Nanobody variants against TFB5

The target was general transcription and DNA repair factor IIH subunit TFB5, from Dothideomycetes incertae sedis.

Target sequence: MPKATPGVLVQCDPSIKAIINKIDAERNDYIIEDIDDETCVVKESKYKELQERLKEELKDTVKEAEESGSD

Starting nanobody, numbered sequentially along the chain: EVQLVESGGGLVQPGRSLTLSCAASGFSIINRLSGWYRQAPGKQRELVAAIRRERTYYADSVKGRFTISRDNAKNSIYLQMNSLRPEDTALYYCAIDPSAGPVTWLSHGAGYWGQGTQVTVSS

A model of the two together, with the target as the first chain:
């Protein structure tokens, strides 16, 4: 009936958390609560957008593994 | 096959303690974000506590009373619930993010879930 809490709990290595903080620093649109260097709560309405932006930021690190997707 | 089996629920008096267990099979809990949710009648399902590696999270309503822990050798997570109150009455679910990647997410309605174990706090 009532909805779950609006936040999504995110945990990741500190290097990735820094990227999330960088993304959020533009407009503070994503993070509801910054818990520690590996953990935060992000807005449920924005977390998929954050996932996409994070995927873009990580694209260069995935680039050399991209060979398998030719078909 | 993946299976989460909760246990430890029951009827207890206010002020008492319970320990909930969640035994995982079919996958390793190591490096996976794991947690406990609860849902009381007429209320939203809420995240109570979560753990991954050395990091823990607790909802404000349970801080200082509940402790989440993990035993990698038993592939299990636990919730120690102290100073139980009637408002802790709920169905408690174990939930684990199926991703073991570098970024993990616990969101409502996704991931591996147990069937729940009932905790009733009443005199």
């Amino acid at each position: 009936m009532p909805k779950a809490t609006p936040g999504v709990l995110v945990q990741c290595d500190p290097s990735i958390k820094a990227i999330i903080n960088k993304i959020d620093a533009e407009r503070n649109d994503y993070i509801i609560e910054d818990i520690d260097d590996e953990t935060c709560v992000v807005k449920e309405s924005k977390y998929k957008e954050l996932q996409e932006r994070l995927k873009e930021e990580l694209k260069d690190t995935v680039k050399e593994a991209e060979e398998s997707g030719s078909d | 096959e993946v299976q989460l089996v909760e246990s430890g629920g029951g009827l207890v008096q206010p002020g008492r303690s319970l320990t909930l267990s969640c035994a995982a099979s079919g996958f390793s809990i190591i490096n996976r974000l794991s947690g406990w949710y609860r849902q009381a009648p007429g209320k939203q399902r809420e995240l109570v506590a979560a753990i991954r590696r050395e990091r823990t999270y607790y909802a404000d309503s349970v801080k200082g009373r509940f402790t989440i822990s993990r035993d990698n050798a038993k592939n299990s997570i636990y919730l120690q619930m102290n100073s139980l109150r009637p408002e802790d009455t709920a169905l408690y679910y174990c939930a684990i993010d199926p991703s073991a990647g570098p970024v993990t997410w616990l969101s409502h309605g996704a991931g591996y879930w147990g069937q729940g174990t009932q905790v009733t706090v009443s005199s």

All structures and outcomes here are a model's predictions, plausible but never checked by experiment.

1. T104Y and S107F, both in CDR3, together raised predicted affinity and became the incumbent. Tyr104 kept the backbone-to-backbone hydrogen bond with target Gln11 and traded threonine's additional hydrogen bond for packing. Phe107 reached target Tyr47 as well as Val8, which serine already touched. Extra buried surface may have helped, but neither substitution can be credited alone.

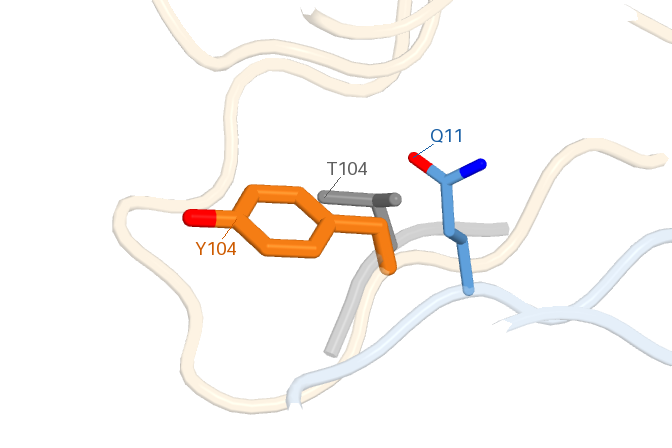
T104Y beside target Gln11, with the old side chain gray, the new one orange and the target blue. Here and below, any dashes link polar atoms that lie close in one sampled model; the text goes by what most predictions agree on, which may be fewer bonds.

2. With W105F, computed binding went down. The binder's tryptophan had lain against target Val8, Val10, Tyr47, Leu50, Gln51 and Leu54, a largely hydrophobic patch between strand and helix. Phenylalanine lost Leu50 and Leu54, suggesting that the smaller ring could not span it.

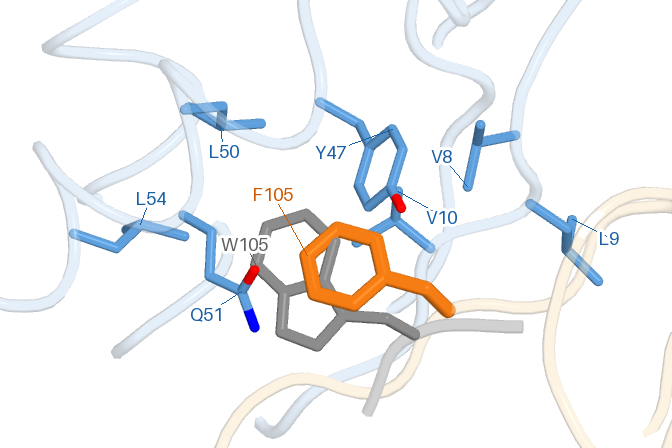
W105F among target Val8, Val10, Tyr47, Leu50, Gln51 and Leu54.

3. Y104L with F107V scored about level with the incumbent, which stayed. Leu104 stopped packing against target Gln11 but preserved the backbone bond, while Val107 still met target Val8 and Tyr47. Aromatic rings appeared dispensable at these positions.

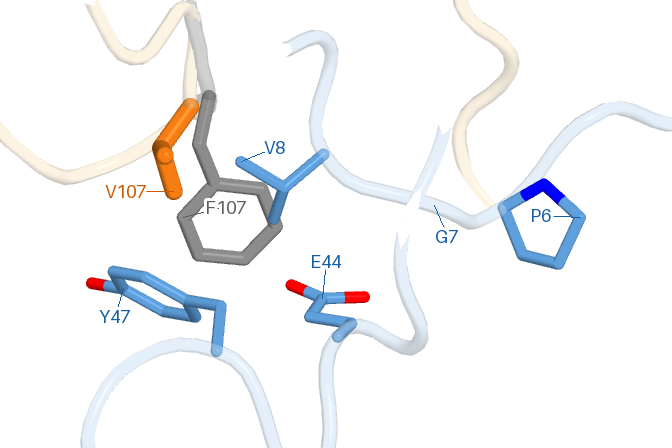
F107V near target Val8, Glu44 and Tyr47.

4. A50L and R55P, in CDR2, were predicted to weaken binding. Leu50 rested against target Leu9, which alanine had only grazed. Proline, however, gave up arginine's salt bridges to target Asp36, Asp37 and Glu38, and binder Leu33 and Tyr57 came away from Leu9. Lost charge pairing is a plausible cause, though crowding at position 50 could have contributed.

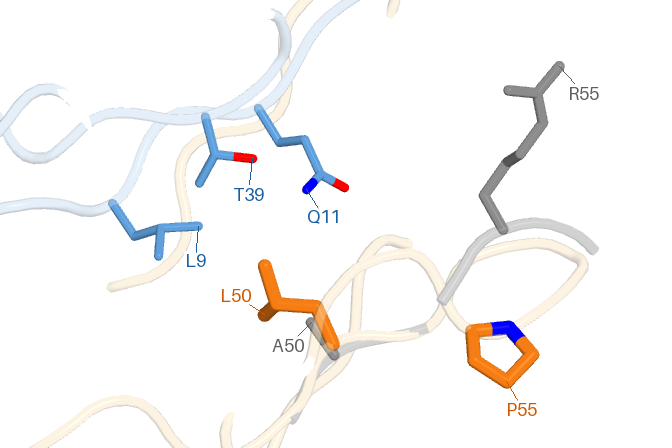
R55P and A50L near target Leu9, Gln11 and Thr39, with the old binder overlaid on the new pose.

5. A50R made the nanobody far less likely to bind, by the model. No reliable bound arrangement emerged, so there were no new contacts to interpret. The alanine had sat near target Leu9, where a long, charged side chain was probably hard to accommodate.

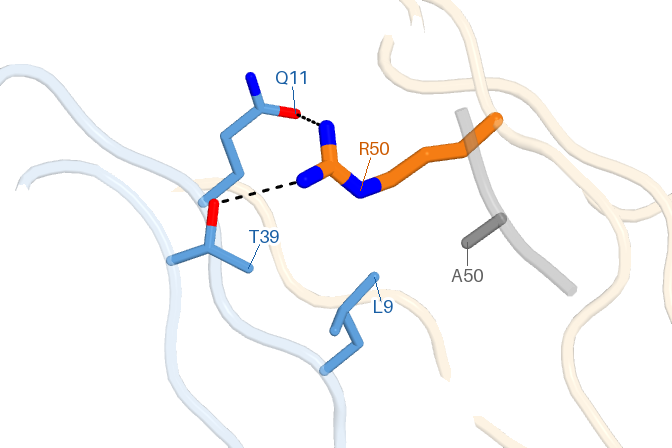
A50R with target Leu9, Gln11 and Thr39.

6. Y104G was superior by the score and was carried forward. Glycine surrendered the ring's packing against target Gln11 but retained the backbone bond, and binder Arg52 gained a hydrogen bond to Gln11's backbone. Removing the ring may have made room for Arg52, outweighing binder Val103's lost contact with target Leu54.

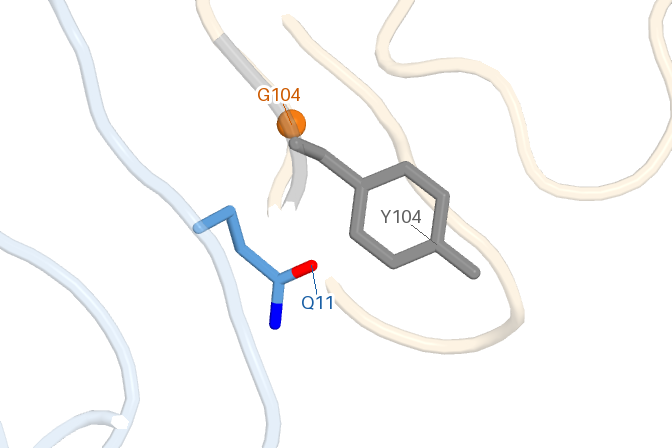
Y104G next to target Gln11.

7. Predicted affinity fell with W105I and F107S. Both new side chains touched only target Val8, abandoning Val10, Glu44 and the helix around Tyr47. Binder Arg52 and His108 also lost their hydrogen bonds to the target. Uncovering the hydrophobic patch probably hurt, although the two substitutions' shares could not be separated.

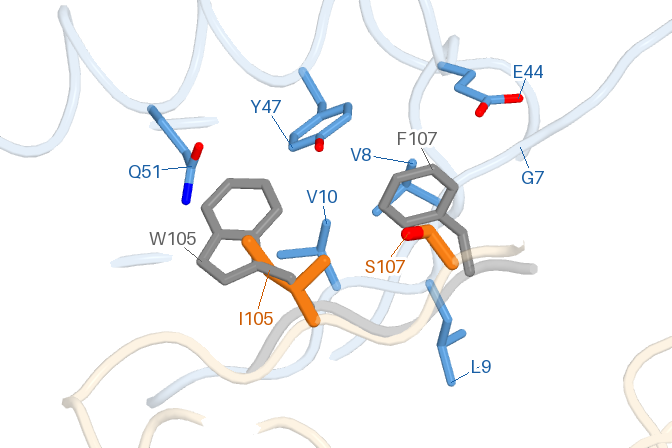
W105I and F107S facing target Val8, Val10, Glu44, Tyr47 and Gln51.

8. R55A plus W105L was inferior by the score. Ala55 still touched target Gln11 and Glu38 but could form no salt bridge. Leu105 held target Val8, Val10 and Tyr47 while falling short of Leu50 and Gln51. Either loss could explain the result, and the shorter reach at 105 echoed round 2.

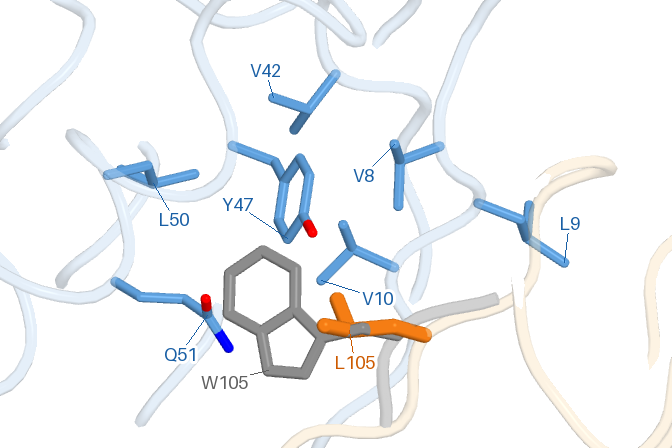
W105L amid target Val8, Val10, Tyr47, Leu50 and Gln51.

9. P102S lowered computed binding. Proline and serine alike only brushed target Gln11, Cys12, Asp13 and Ile16, so the contacts did not explain the drop. Proline's restricted backbone may have helped hold CDR3 in shape.

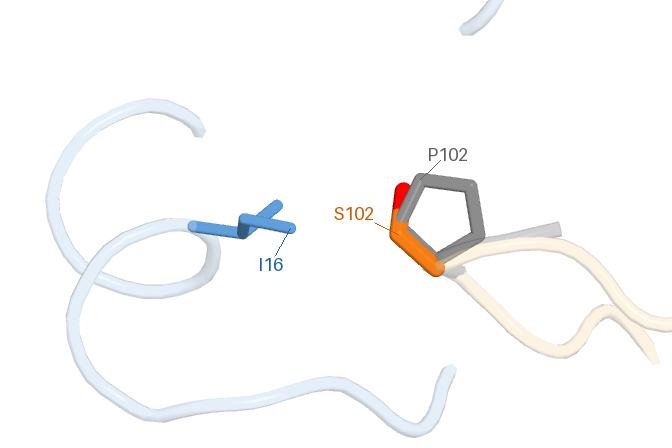
P102S beside target Ile16.

10. G104A with F107T left predicted affinity essentially unchanged, and neither was kept. Ala104 maintained the backbone bond to target Gln11, while Thr107 held target Val8 but lost Glu44 and Tyr47. Binder Val103 regained target Leu54, perhaps offsetting those losses and reduced contact between Gln11 and binder Leu33 and Arg52.

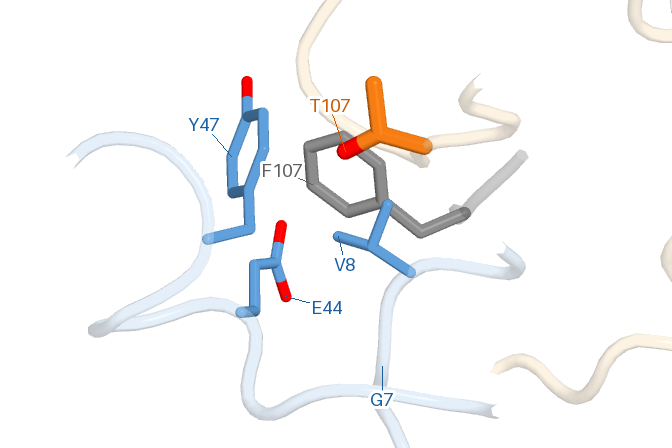
F107T alongside target Gly7, Val8, Glu44 and Tyr47.

11. Computed binding went down sharply with L33S and R52N, and the model could not place the nanobody with confidence. In the incumbent, Leu33 of CDR1 covered target Leu9 and Gln11, and Arg52 hydrogen-bonded to Gln11. Shortening both probably removed support along that target strand.

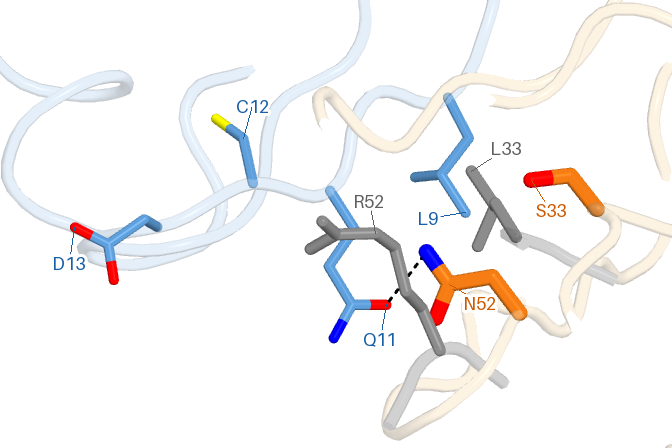
R52N and L33S around target Leu9, Gln11, Cys12 and Asp13.

12. R52L was predicted to weaken binding. Leucine still packed against target Gln11 and bonded to it through its own backbone, but arginine's side-chain hydrogen bonds were gone. The salt bridge from binder Arg53 to target Asp13 also disappeared. This polar spot seemed to prefer a long hydrogen-bond donor to a hydrophobic group.

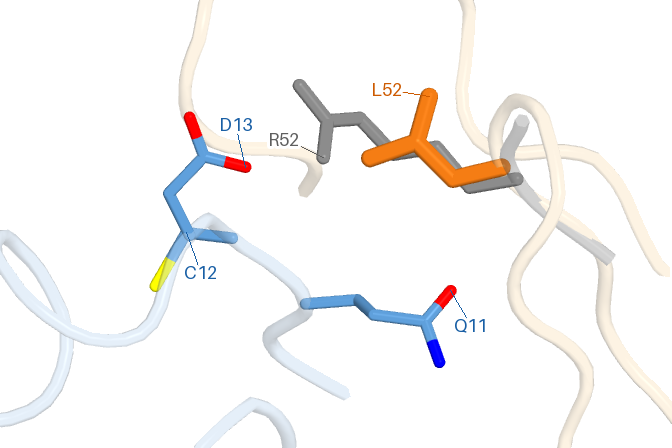
R52L by target Gln11, Cys12 and Asp13.

13. L33R with R53K was far inferior by the score, yielding no trustworthy complex. The original residues had supplied packing against target Leu9 and Gln11 and a salt bridge to target Asp13, respectively. Since lysine conserves the charge, arginine beside hydrophobic Leu9 was the likelier problem, though it was not tested alone.

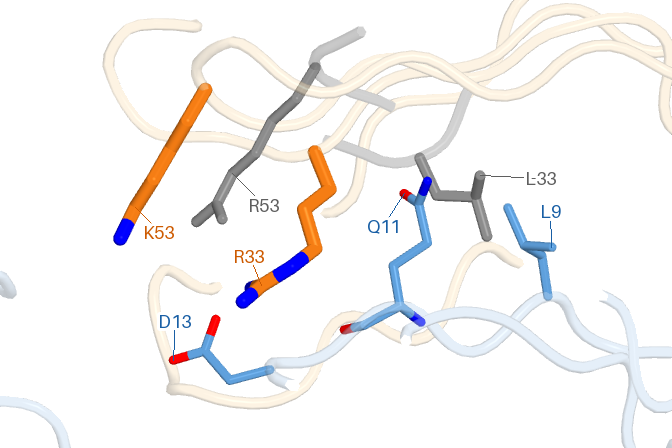
L33R and R53K with target Leu9, Gln11 and Asp13.

14. L106I and F107V made no appreciable difference to computed binding, so the incumbent stood. Ile106 retained the backbone pairing with target Leu9, which does not require a particular side chain. Val107 kept target Val8 and Tyr47 but not Glu44, again suggesting tolerance at this position.

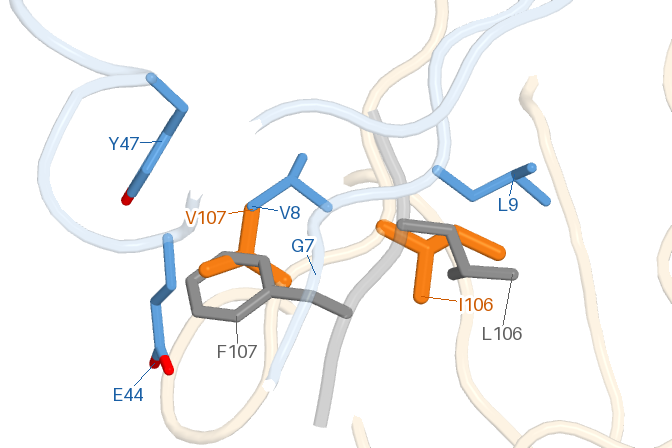
F107V and L106I near target Val8, Leu9, Glu44 and Tyr47.

15. Predicted affinity rose with R55K and F107T, giving a new incumbent. Lys55 still lay against target Gln11 and Glu38, but the salt bridge moved from Glu38 to Asp36. Thr107 touched target Val8 and Tyr47 and hydrogen-bonded to Glu44, as binder His108 lost its bond there. Threonine had not made that bond in round 10, so any benefit may have depended on context.

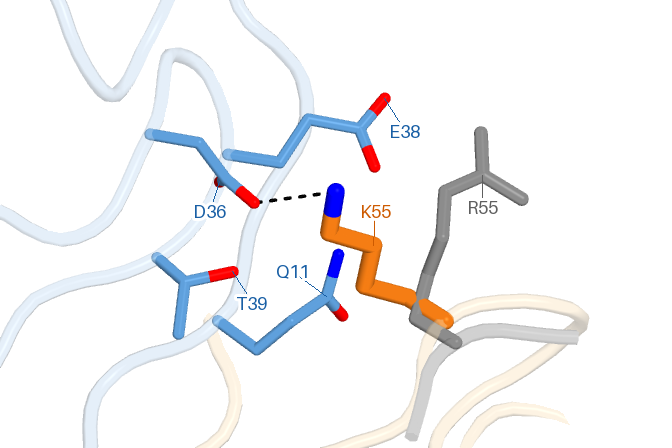
R55K among target Gln11, Asp36, Glu38 and Thr39.

16. Y57N with P102V was about as likely to bind as the incumbent, by the model, and was not adopted. Asn57 lost tyrosine's packing against target Leu9 and Ile35, whereas Val102 settled onto target Ile16, which proline had only skimmed. A hydrophobic loss and gain may have cancelled.

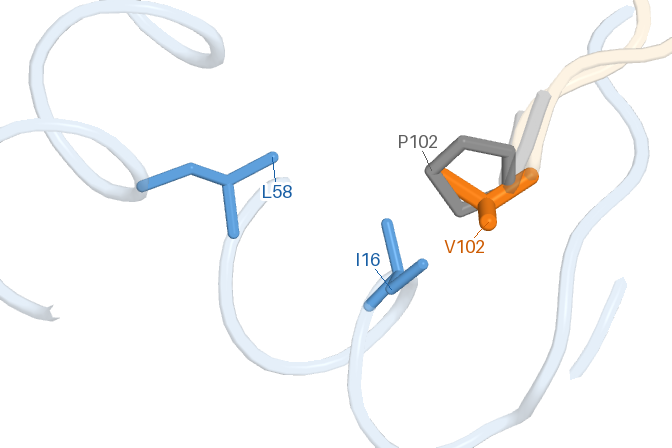
P102V near target Ile16 and Leu58.

17. W105Q and T107W sent predicted affinity steeply down, leaving the bound geometry uncertain. The pair replaced the ring covering the target's hydrophobic patch with a polar amide, and the threonine bonded to target Glu44 with a bulky ring. A tryptophan two positions along apparently could not stand in for binder Trp105.

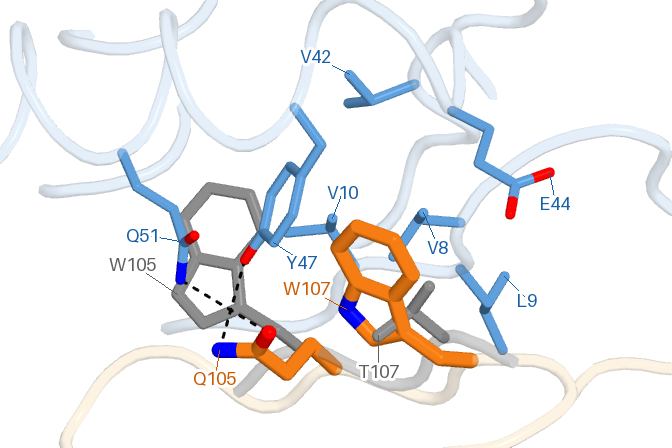
W105Q and T107W with target Val8, Val10, Glu44, Tyr47 and Gln51.

18. G104R was inferior by the score. Arginine kept the backbone bond and added a hydrogen bond to target Gln11, but binder Arg52 lost its own to Gln11, as did binder Thr107 to target Glu44. The new arginine may have competed with Arg52 for the same partner.

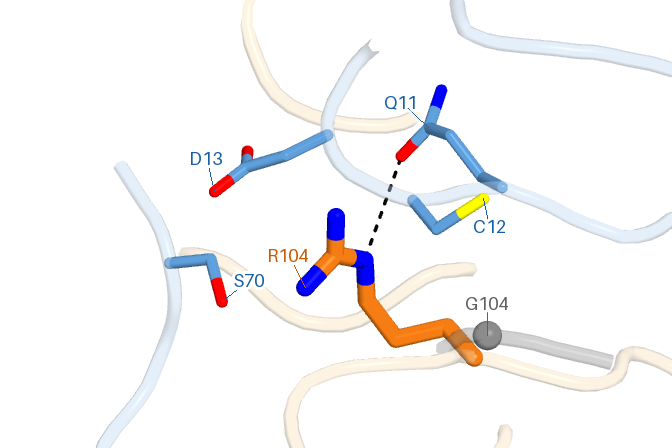
G104R beside target Gln11, Cys12, Asp13 and Ser70.

19. H108A and G109S were predicted to strengthen binding, and both were kept. His108 had made only glancing contact with target Thr5 and Glu44, and alanine made no consistent contact. Ser109 formed a hydrogen bond to Glu44 that glycine had lacked. A hydroxyl suits that carboxylate, although removing the histidine may also have mattered.

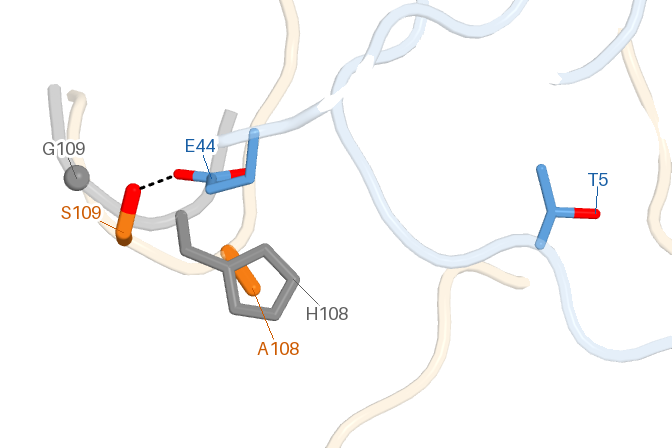
H108A and G109S near target Thr5 and Glu44.

The round 19 design was the best overall and far superior to the start by the score, with a confidently modelled interface. Its net substitutions were R55K, T104G, S107T, H108A and G109S.

Final sequence: EVQLVESGGGLVQPGRSLTLSCAASGFSIINRLSGWYRQAPGKQRELVAAIRREKTYYADSVKGRFTISRDNAKNSIYLQMNSLRPEDTALYYCAIDPSAGPVGWLTASAGYWGQGTQVTVSS

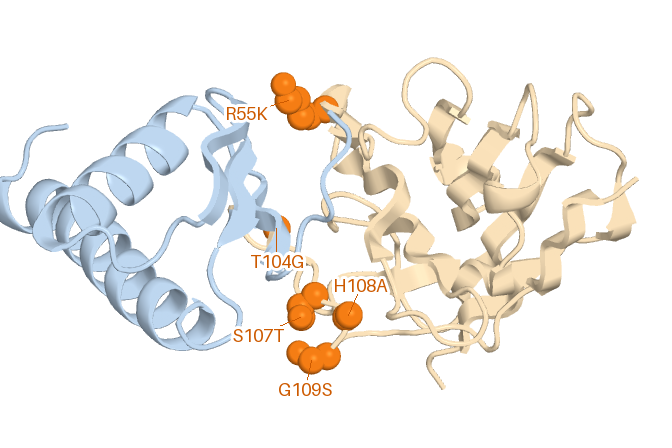
The final complex, with the target pale blue, the binder pale orange and side chains that differ from the start as orange spheres.

For this target, the predictions favored a CDR3 that pairs its backbone at 104 and 106 with target Gln11 and Leu9, and lays Trp105 across the hydrophobic patch between strand and helix. Every variant lacking that tryptophan scored lower. Glycine was preferred to tyrosine or arginine at 104, while 107 accepted several side chains. Binder Leu33, Leu47 and Tyr57 gave target Leu9 hydrophobic cover, and binder Val103 did the same for target Cys12 and Ile16.

Around that core, the model favored Arg52 as a donor to target Gln11, positive charges at binder positions 53 and 55 facing target Asp13 and the acidic stretch from Asp36 to Glu38, and small hydroxyl side chains at 107 and 109 facing target Glu44. Apart from Arg52, those preferences rested on paired substitutions. The predictions argued against shrinking binder Trp105, putting serine at 102, replacing Leu33 with a polar residue, or bringing arginine up against target Leu9.